Researcher: The target is the carrier domain-containing protein from Caldilineaceae bacterium.

Target sequence: MATKDEISQVVLTTLAEKLDEWTIDHGELTLQTRLINELGLSSIDVVHVLMSINMQLNERLQYGNFMVTEQHKDDVPVEAIVDYIVTSLNEGEDAFLAA

Starting minibinder: DEEEEEEAEEEVEALKKAFDYYLFKLMQLAAKLMGKPDYVEKALDILRKFQRMLKEVEAEDDPEIRAEKMRKMFRKFIKELKELIEELEEAAAQ

Modelled complex:
């Protein structure tokens, strides 16, 4: 069973590694950090991060509902990614389709 | 001329939306193919190509030239994304 603390650590670590690889300056990363307004990430960058998280977790999450739902928002906190992953791993990605 | 600029900006926005749609579709297919590393690497390679080209286009200071470069970039990558998506859909059906 995946916990929010375990997934948060993976997500924040993976994001930090990608930001460093891309030479993007950043402050301390938290669950409240905003991907667009604080980090300046494009859609391409977000897809890179999500694929990297899949590789770290050895999971095949498709993020389809997350990308469609969050794409309509101005900005997304890291916590939204963590919550999506936690719910998907414990309940399956189909849990979002029923909503 | 102003009418033409407005139409060009609307076309770039439409192309960006289409590009994002295919980009997200590519990610979904790559997730399904995580057990087939050659296909995942193809998806990663095209993402790195897009990321580099976008940075080059955004570095253009002249807004009219930048918009033209952006339009050409999106048209090219939408075509490339569609072709790769078709290949990946075949692979995922295996």
């Amino acid at each position: 069973m995946a916990t929010k603390d375990e997934i948060s650590q993976v997500v924040l670590t993976t994001l930090a590694e990608k930001l460093d690889e891309w030479t993007i300056d950043h402050g301390e990363l938290t669950l409240q950090t905003r991907l667009i307004n604080e980090l300046g990430l494009s859609s391409i960058d977000v897809v890179h991060v999500l694929m990297s998280i899949n590789m770290q977790l050895n999971e095949r999450l498709q993020y389809g509902n997350f990308m469609v739902t969050e794409q309509h928002k101005d900005d997304v906190p890291v916590e939204a990614i963590v919550d999506y992953i936690v719910t998907s791993l414990n309940e399956g990605e189909d849990a979002f389709l029923a909503a | 001329d102003e009418e033409e600029e407005e139409e060009a900006e609307e076309e770039v926005e439409a192309l960006k939306k289409a590009f994002d749609y295919y980009l997200f579709k590519l990610m979904q297919l790559a997730a399904k193919l995580m057990g087939k590393p050659d296909y995942v690497e193809k998806a990663l390679d095209i993402l790195r190509k897009f990321q580099r080209m976008l940075k080059e286009v955004e570095a253009e200071d002249d807004p009219e030239i930048r918009a033209e470069k952006m339009r050409k970039m999106f048209r090219k990558f939408i075509k490339e994304l569609k072709e790769l998506i078709e290949e990946l859909e075949e692979a995922a059906a295996q």

Modeller: Every structure and binding outcome here is predicted rather than measured.

Researcher: What does L47H, in the binder's second helix, do?

Modeller: It is computed to be strongly unfavorable. The leucine lies against target V47 and H48, and with histidine no reliable complex emerges. A polar ring probably suits that nonpolar contact poorly. The starting design remains the parent sequence.

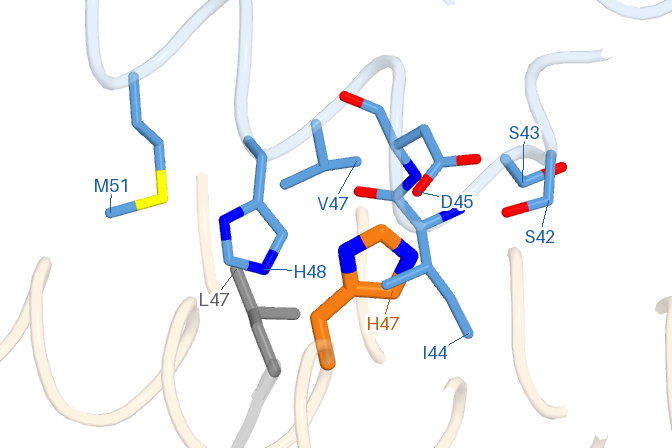
L47H overlaid on the parent's pose, with the old side chain gray, the new one orange and target residues, including V47 and H48, blue. Here and below, any dashes link polar atoms that lie close in one sampled model; the text follows the consensus of the predictions, so the two can differ.

Researcher: And D20A, in the first helix?

Modeller: That change is computed to be strongly favorable and enters the parent sequence. The aspartate only grazes target S43 and Q71, and alanine has no lasting contact. Binder L26, M27 and L47 gain contact with target M51, while binder L23 loses target I44. Perhaps removing a poorly paired charge lets the surfaces settle together.

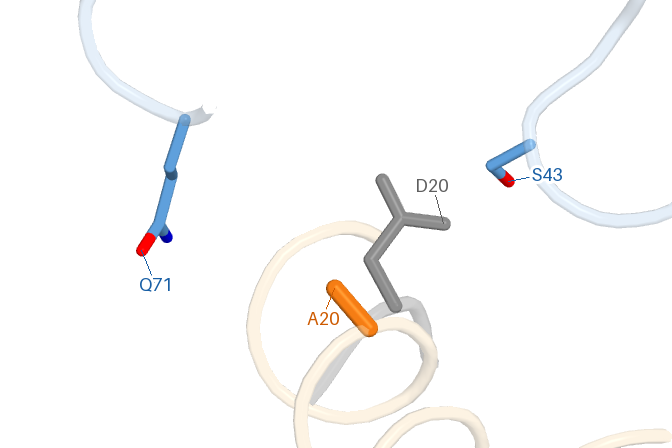
D20A beside target S43 and Q71.

Researcher: What about M27L and K32W in the first helix, with A43F in the second?

Modeller: Together they are computed to be strongly unfavorable, and are dropped. In the parent, M27 nestles among target V47, L50, M51, Y63 and M67, K32 brushes target R60 and Q62, and A43 meets target M51. The variant cannot be placed reliably, so the cause stays open.

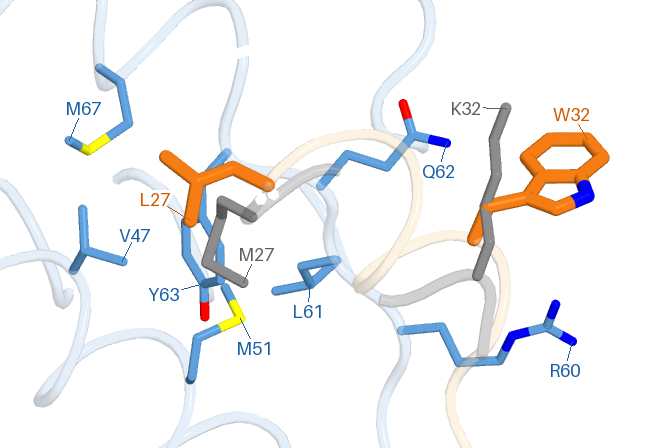
M27L and K32W with target V47, M51, R60, Q62 and Y63.

Researcher: How do L26I and A31I fare with second-helix L54F?

Modeller: This step is computed to be highly unfavorable, leaving the parent sequence unchanged. Beforehand, L26 touches target M51, A31 sits against target R60 and Q62, and L54 skims target S42 and I44. Afterwards the docking is uncertain. Crowding at position 31 is plausible but not isolated.

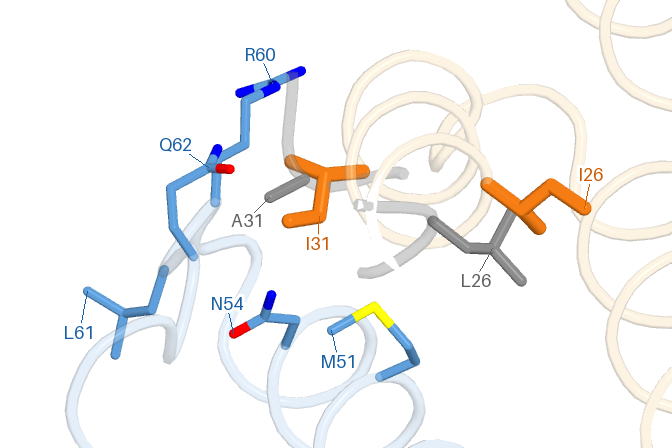
A31I and L26I near target M51, R60 and Q62.

Researcher: Suppose L26M and M27L come with M34L, in the loop after the first helix?

Modeller: The set is computed to be strongly unfavorable and is not kept. Binder M34 normally rests on target M55 and R60, while the other two share target M51. No dependable arrangement remains, which suggests that staying hydrophobic is not enough and shape matters too.

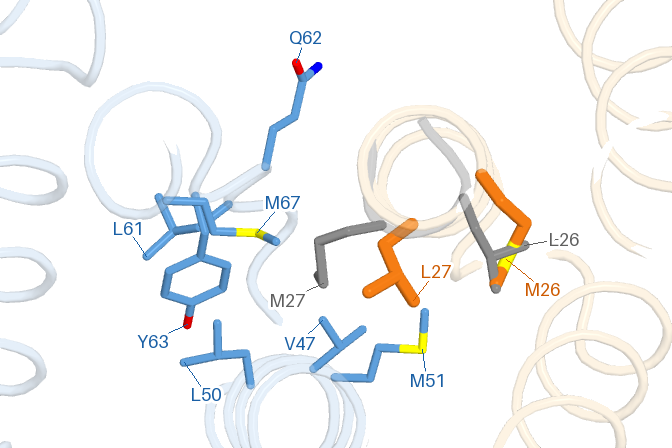
M27L and L26M overlaid on the parent's pose, near target L50, M51 and Y63.

Researcher: And F24Y, L26F and M27L, all in the first helix?

Modeller: These are computed to be strongly unfavorable as well, so the parent sequence stands. Its F24 lies on target G64 and M67, adjoining the patch held by binder M27. The added hydroxyl or the new ring at 26 might disturb the fit, but there is no trustworthy complex to show it.

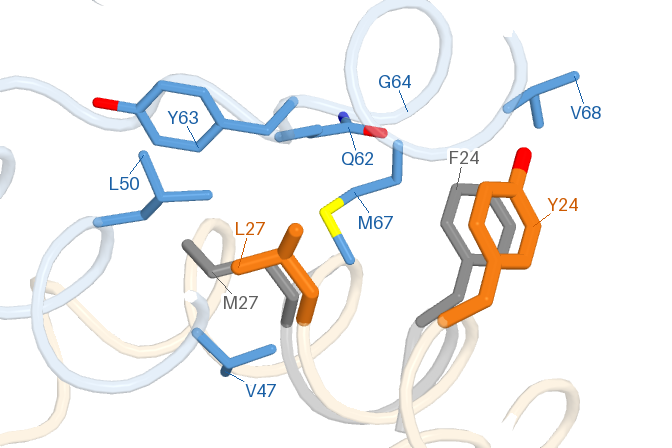
M27L and F24Y with target L50, Y63, G64 and M67.

Researcher: What happens with L23A, F24L and L54Q?

Modeller: The combination is computed to be very unfavorable and is discarded. Binder L23 covers target S43 and V47 in the parent, and F24 covers target G64 and M67. All three changes remove nonpolar surface, which may be why the binder finds no definite seat.

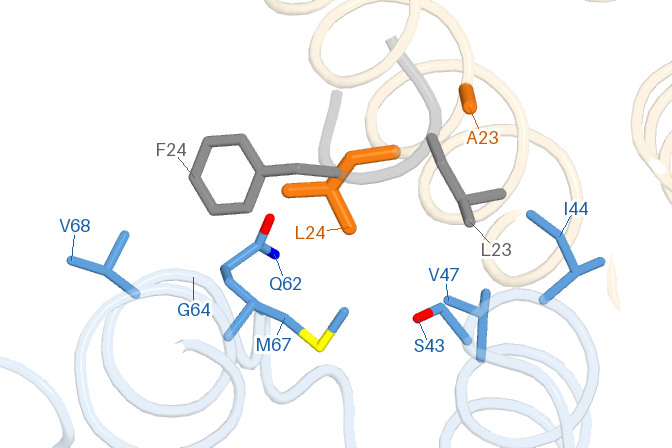
F24L and L23A with target S43, V47, G64 and M67.

Researcher: What about L44F, F50N and Q51R, along the second helix?

Modeller: This step is computed to be strongly favorable, and all three join D20A in the parent sequence. F44 keeps the leucine's contacts with target M51 and M55 and adds target H48. N50 still touches target I44. R51 stays against target W22, exchanging glutamine's hydrogen bonds to target D45 and H48 for a salt bridge to D45. Broader packing and charge pairing could both contribute.

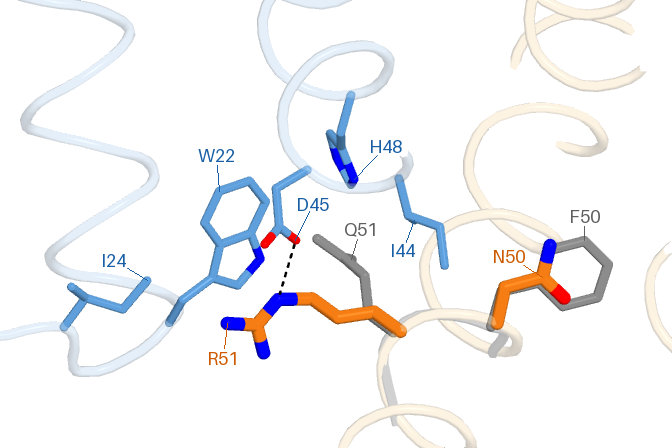
Q51R and F50N with target W22, I44, D45 and H48.

Researcher: What does R51A do on its own?

Modeller: It is computed to be strongly unfavorable, so arginine stays. Alanine can neither pair with target D45 nor stretch along target W22, and the binding mode becomes uncertain. The long side chain appears to be an anchor, though this does not separate charge from reach.

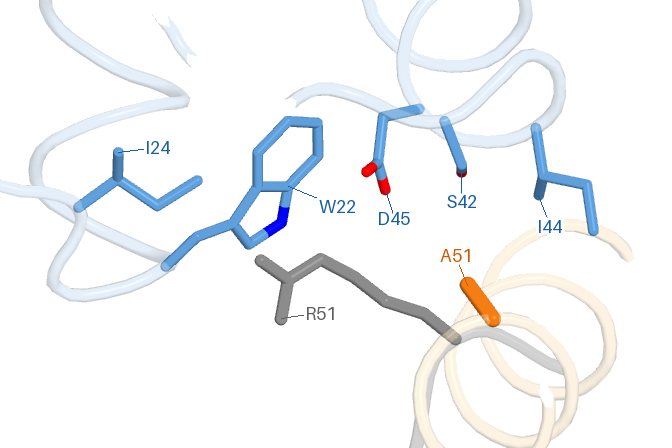
R51A beside target W22 and D45.

Researcher: And L47W?

Modeller: Tryptophan there is computed to be highly unfavorable, and leucine is retained. L47 now fits between target I44, V47, H48 and M51, whereas the variant has no convincing placement. Taken with the histidine result, this suggests a site suited to a compact aliphatic side chain.

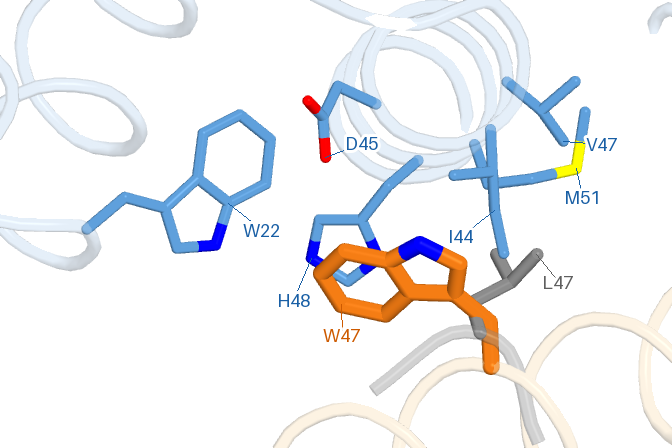
L47W among target I44, V47, H48 and M51.

Researcher: How about first-helix K17A and L23Q, with L54W?

Modeller: They are computed to be strongly unfavorable and are left out. In the parent, K17 touches target H72, L23 lies across target S43, I44 and V47, and L54 just reaches target S42 and I44. Without a credible new complex, lost packing cannot be told apart from added bulk.

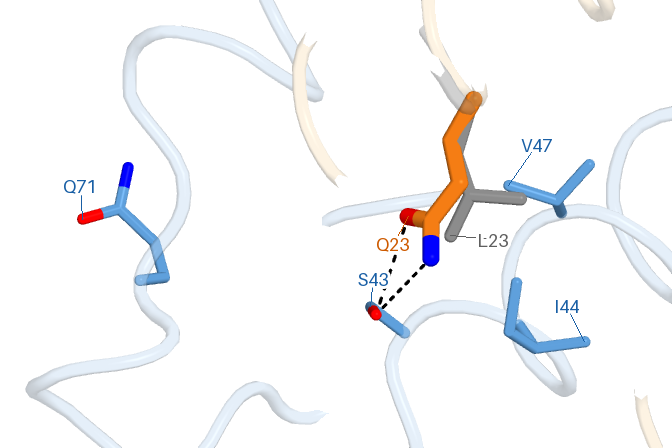
L23Q near target S43, I44 and V47.

Researcher: What comes of first-helix A30D with L47F and L54W?

Modeller: That step is computed to be very unfavorable, and the parent sequence holds. Binder A30 and L47 both contact target M51, so it would bring a charge and a rigid ring to a greasy surface. Either could explain the unresolved docking, as could the tryptophan.

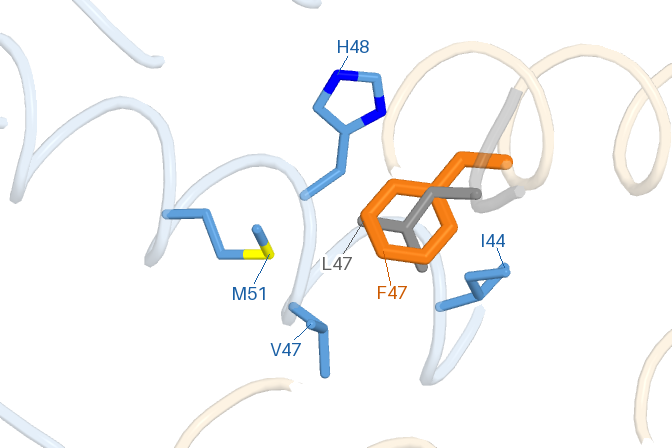
L47F among target I44, V47, H48 and M51.

Researcher: And E7A and Q28A in the first helix, with A67L in the third?

Modeller: The trio is computed to be strongly unfavorable and is set aside. Q28 leans on target Q62, while alanine only grazes target R60 and Q62. The binder shifts, its L23 leaving target S43 and I44 for M51. Positions 7 and 67 have no persistent target contact before or after, though they could act through the fold.

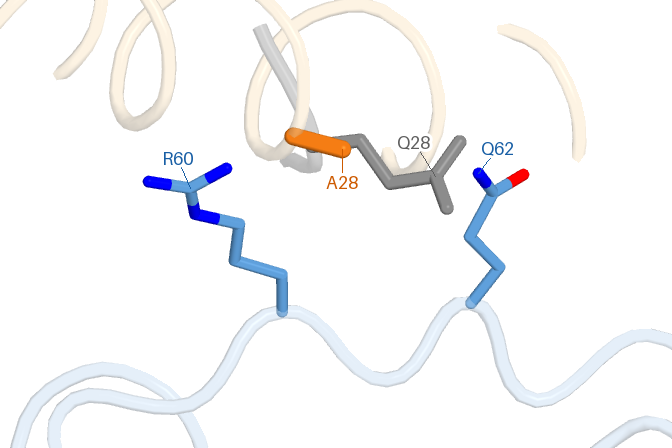
Q28A near target R60 and Q62, with the old binder overlaid on the new pose.

Researcher: What about F24D, A30I and M34Q?

Modeller: These changes are computed to be strongly unfavorable, and none carries forward. D24 hydrogen-bonds to the target backbone at F66, M67 and V68, around where the ring lay. Q34 bonds to target N54 and the E59 backbone but loses methionine's contact with target M55. I30 still meets target M51, while binder L47 loses target V47 and M51. The new hydrogen bonds apparently cannot repay the lost packing.

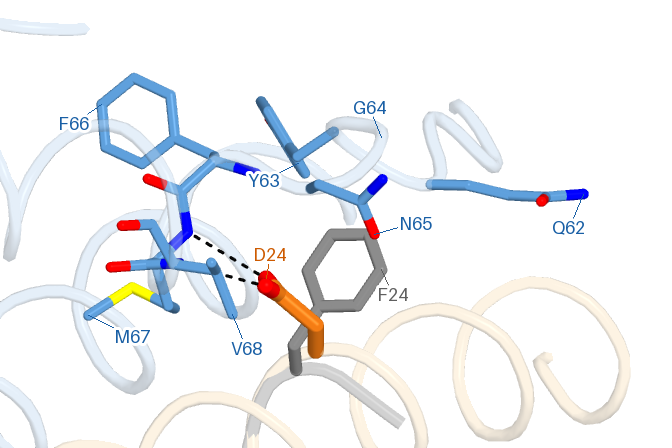
F24D beside target N65, F66, M67 and V68.

Researcher: How do K32R, M34S and L47R fare?

Modeller: They are computed to be highly unfavorable, so the parent sequence is kept. There, K32 makes a backbone hydrogen bond to target R60, and M34 spans target N54, M55 and N58 through R60. The variant has no well-defined pose. Serine's short reach and a buried charge at 47 are both possible causes.

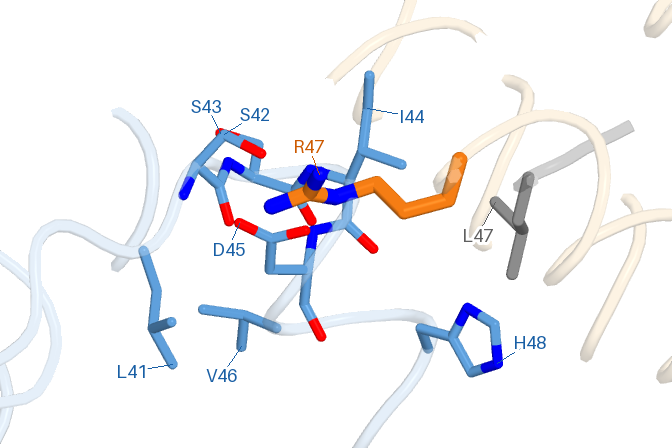
L47R overlaid on the parent's pose, near target I44, D45 and H48.

Researcher: And L23N alone?

Modeller: It is computed to be about neutral, and leucine stays. Asparagine keeps contact with target V47, loses target I44 and hydrogen-bonds to target S43. That bond may offset the reduced packing.

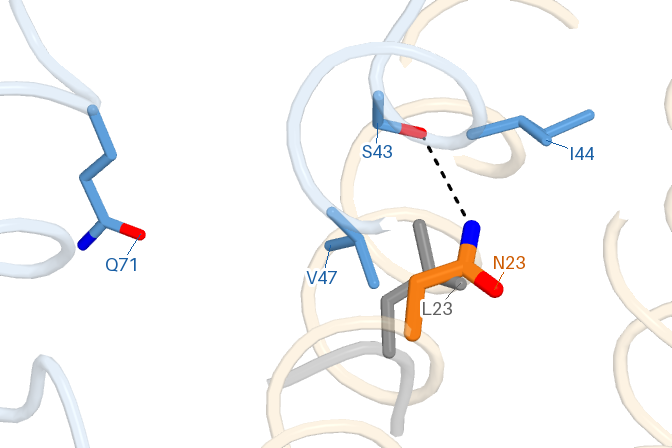
L23N beside target S43, I44 and V47.

Researcher: What about first-helix A8L and M27L, with G35D in the loop?

Modeller: This step is computed to be favorable, and all three enter the parent sequence. Where glycine hardly reaches target R60, D35 forms a salt bridge with it. L27 keeps target L50, M51 and Y63 but gives up V47 and M67, while binder F24 picks up target V47. Position 8 stays out of steady contact. The salt bridge is an appealing explanation, though not isolated. M27L, seen earlier in unfavorable sets, is evidently tolerated here.

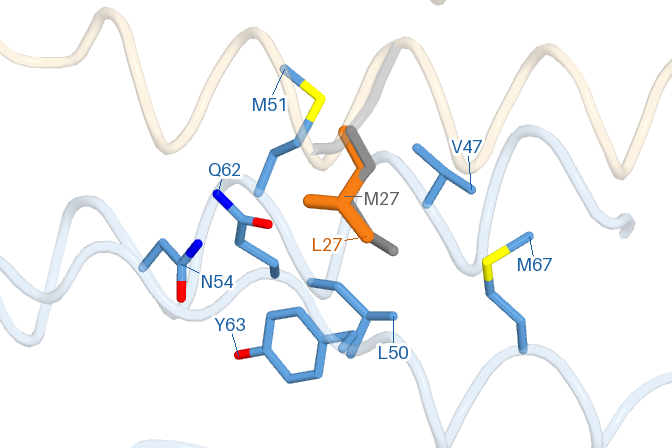
M27L among target V47, L50, M51, Y63 and M67.

Researcher: What does F24Q do?

Modeller: The change is computed to be roughly neutral and is not adopted. Phenylalanine contacts target V47, L50 and M67, whereas glutamine keeps M67 and hydrogen-bonds to the backbone of target G64. The exchange seems about even.

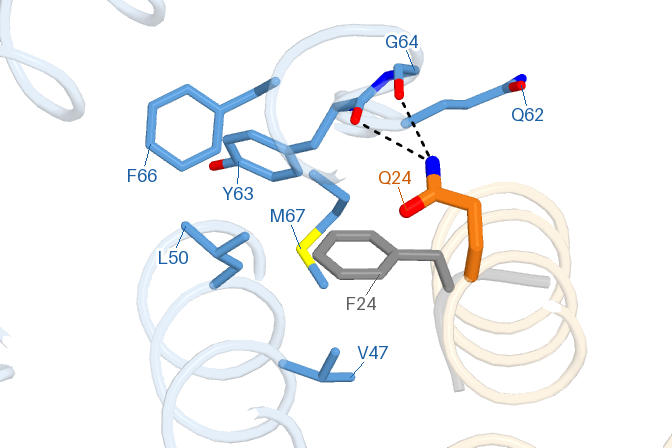
F24Q with target V47, L50, G64 and M67.

Researcher: Which design comes out best overall?

Modeller: The one carrying A8L, D20A, M27L, G35D, L44F, F50N and Q51R. Against the start it is computed to be far more favorable, and its interface is confidently predicted.

Final sequence: DEEEEEELEEEVEALKKAFAYYLFKLLQLAAKLMDKPDYVEKAFDILRKNRRMLKEVEAEDDPEIRAEKMRKMFRKFIKELKELIEELEEAAAQ

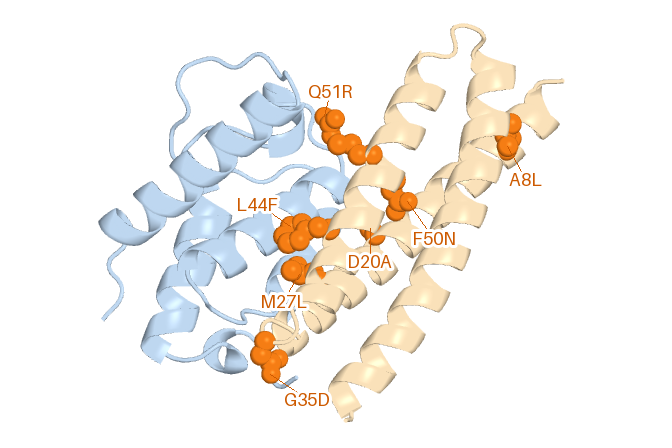
The whole final complex, with the target pale blue, the binder pale orange and side chains that differ from the start as orange spheres.

Researcher: So what does this target want from a binder?

Modeller: The predictions favor nonpolar cover over target I44, V47, L50, M51 and M55. On the binder, that means leucine at 47, leucine or methionine at 27, methionine at 34 and phenylalanine at 44, though only position 47 is examined alone. They also favor complementary charges on either side: binder R51 against target D45 and W22 and, less certainly, binder D35 against target R60.

Binder positions 23 and 24 accept either a hydrophobe or an amide that finds a hydrogen bond, and alanine is preferred to aspartate at 20. The clearest things to avoid are histidine or tryptophan at 47 and truncation at 51. Aromatics at 54 and larger residues at 30 or 31 also merit caution, although that evidence comes only from combined changes.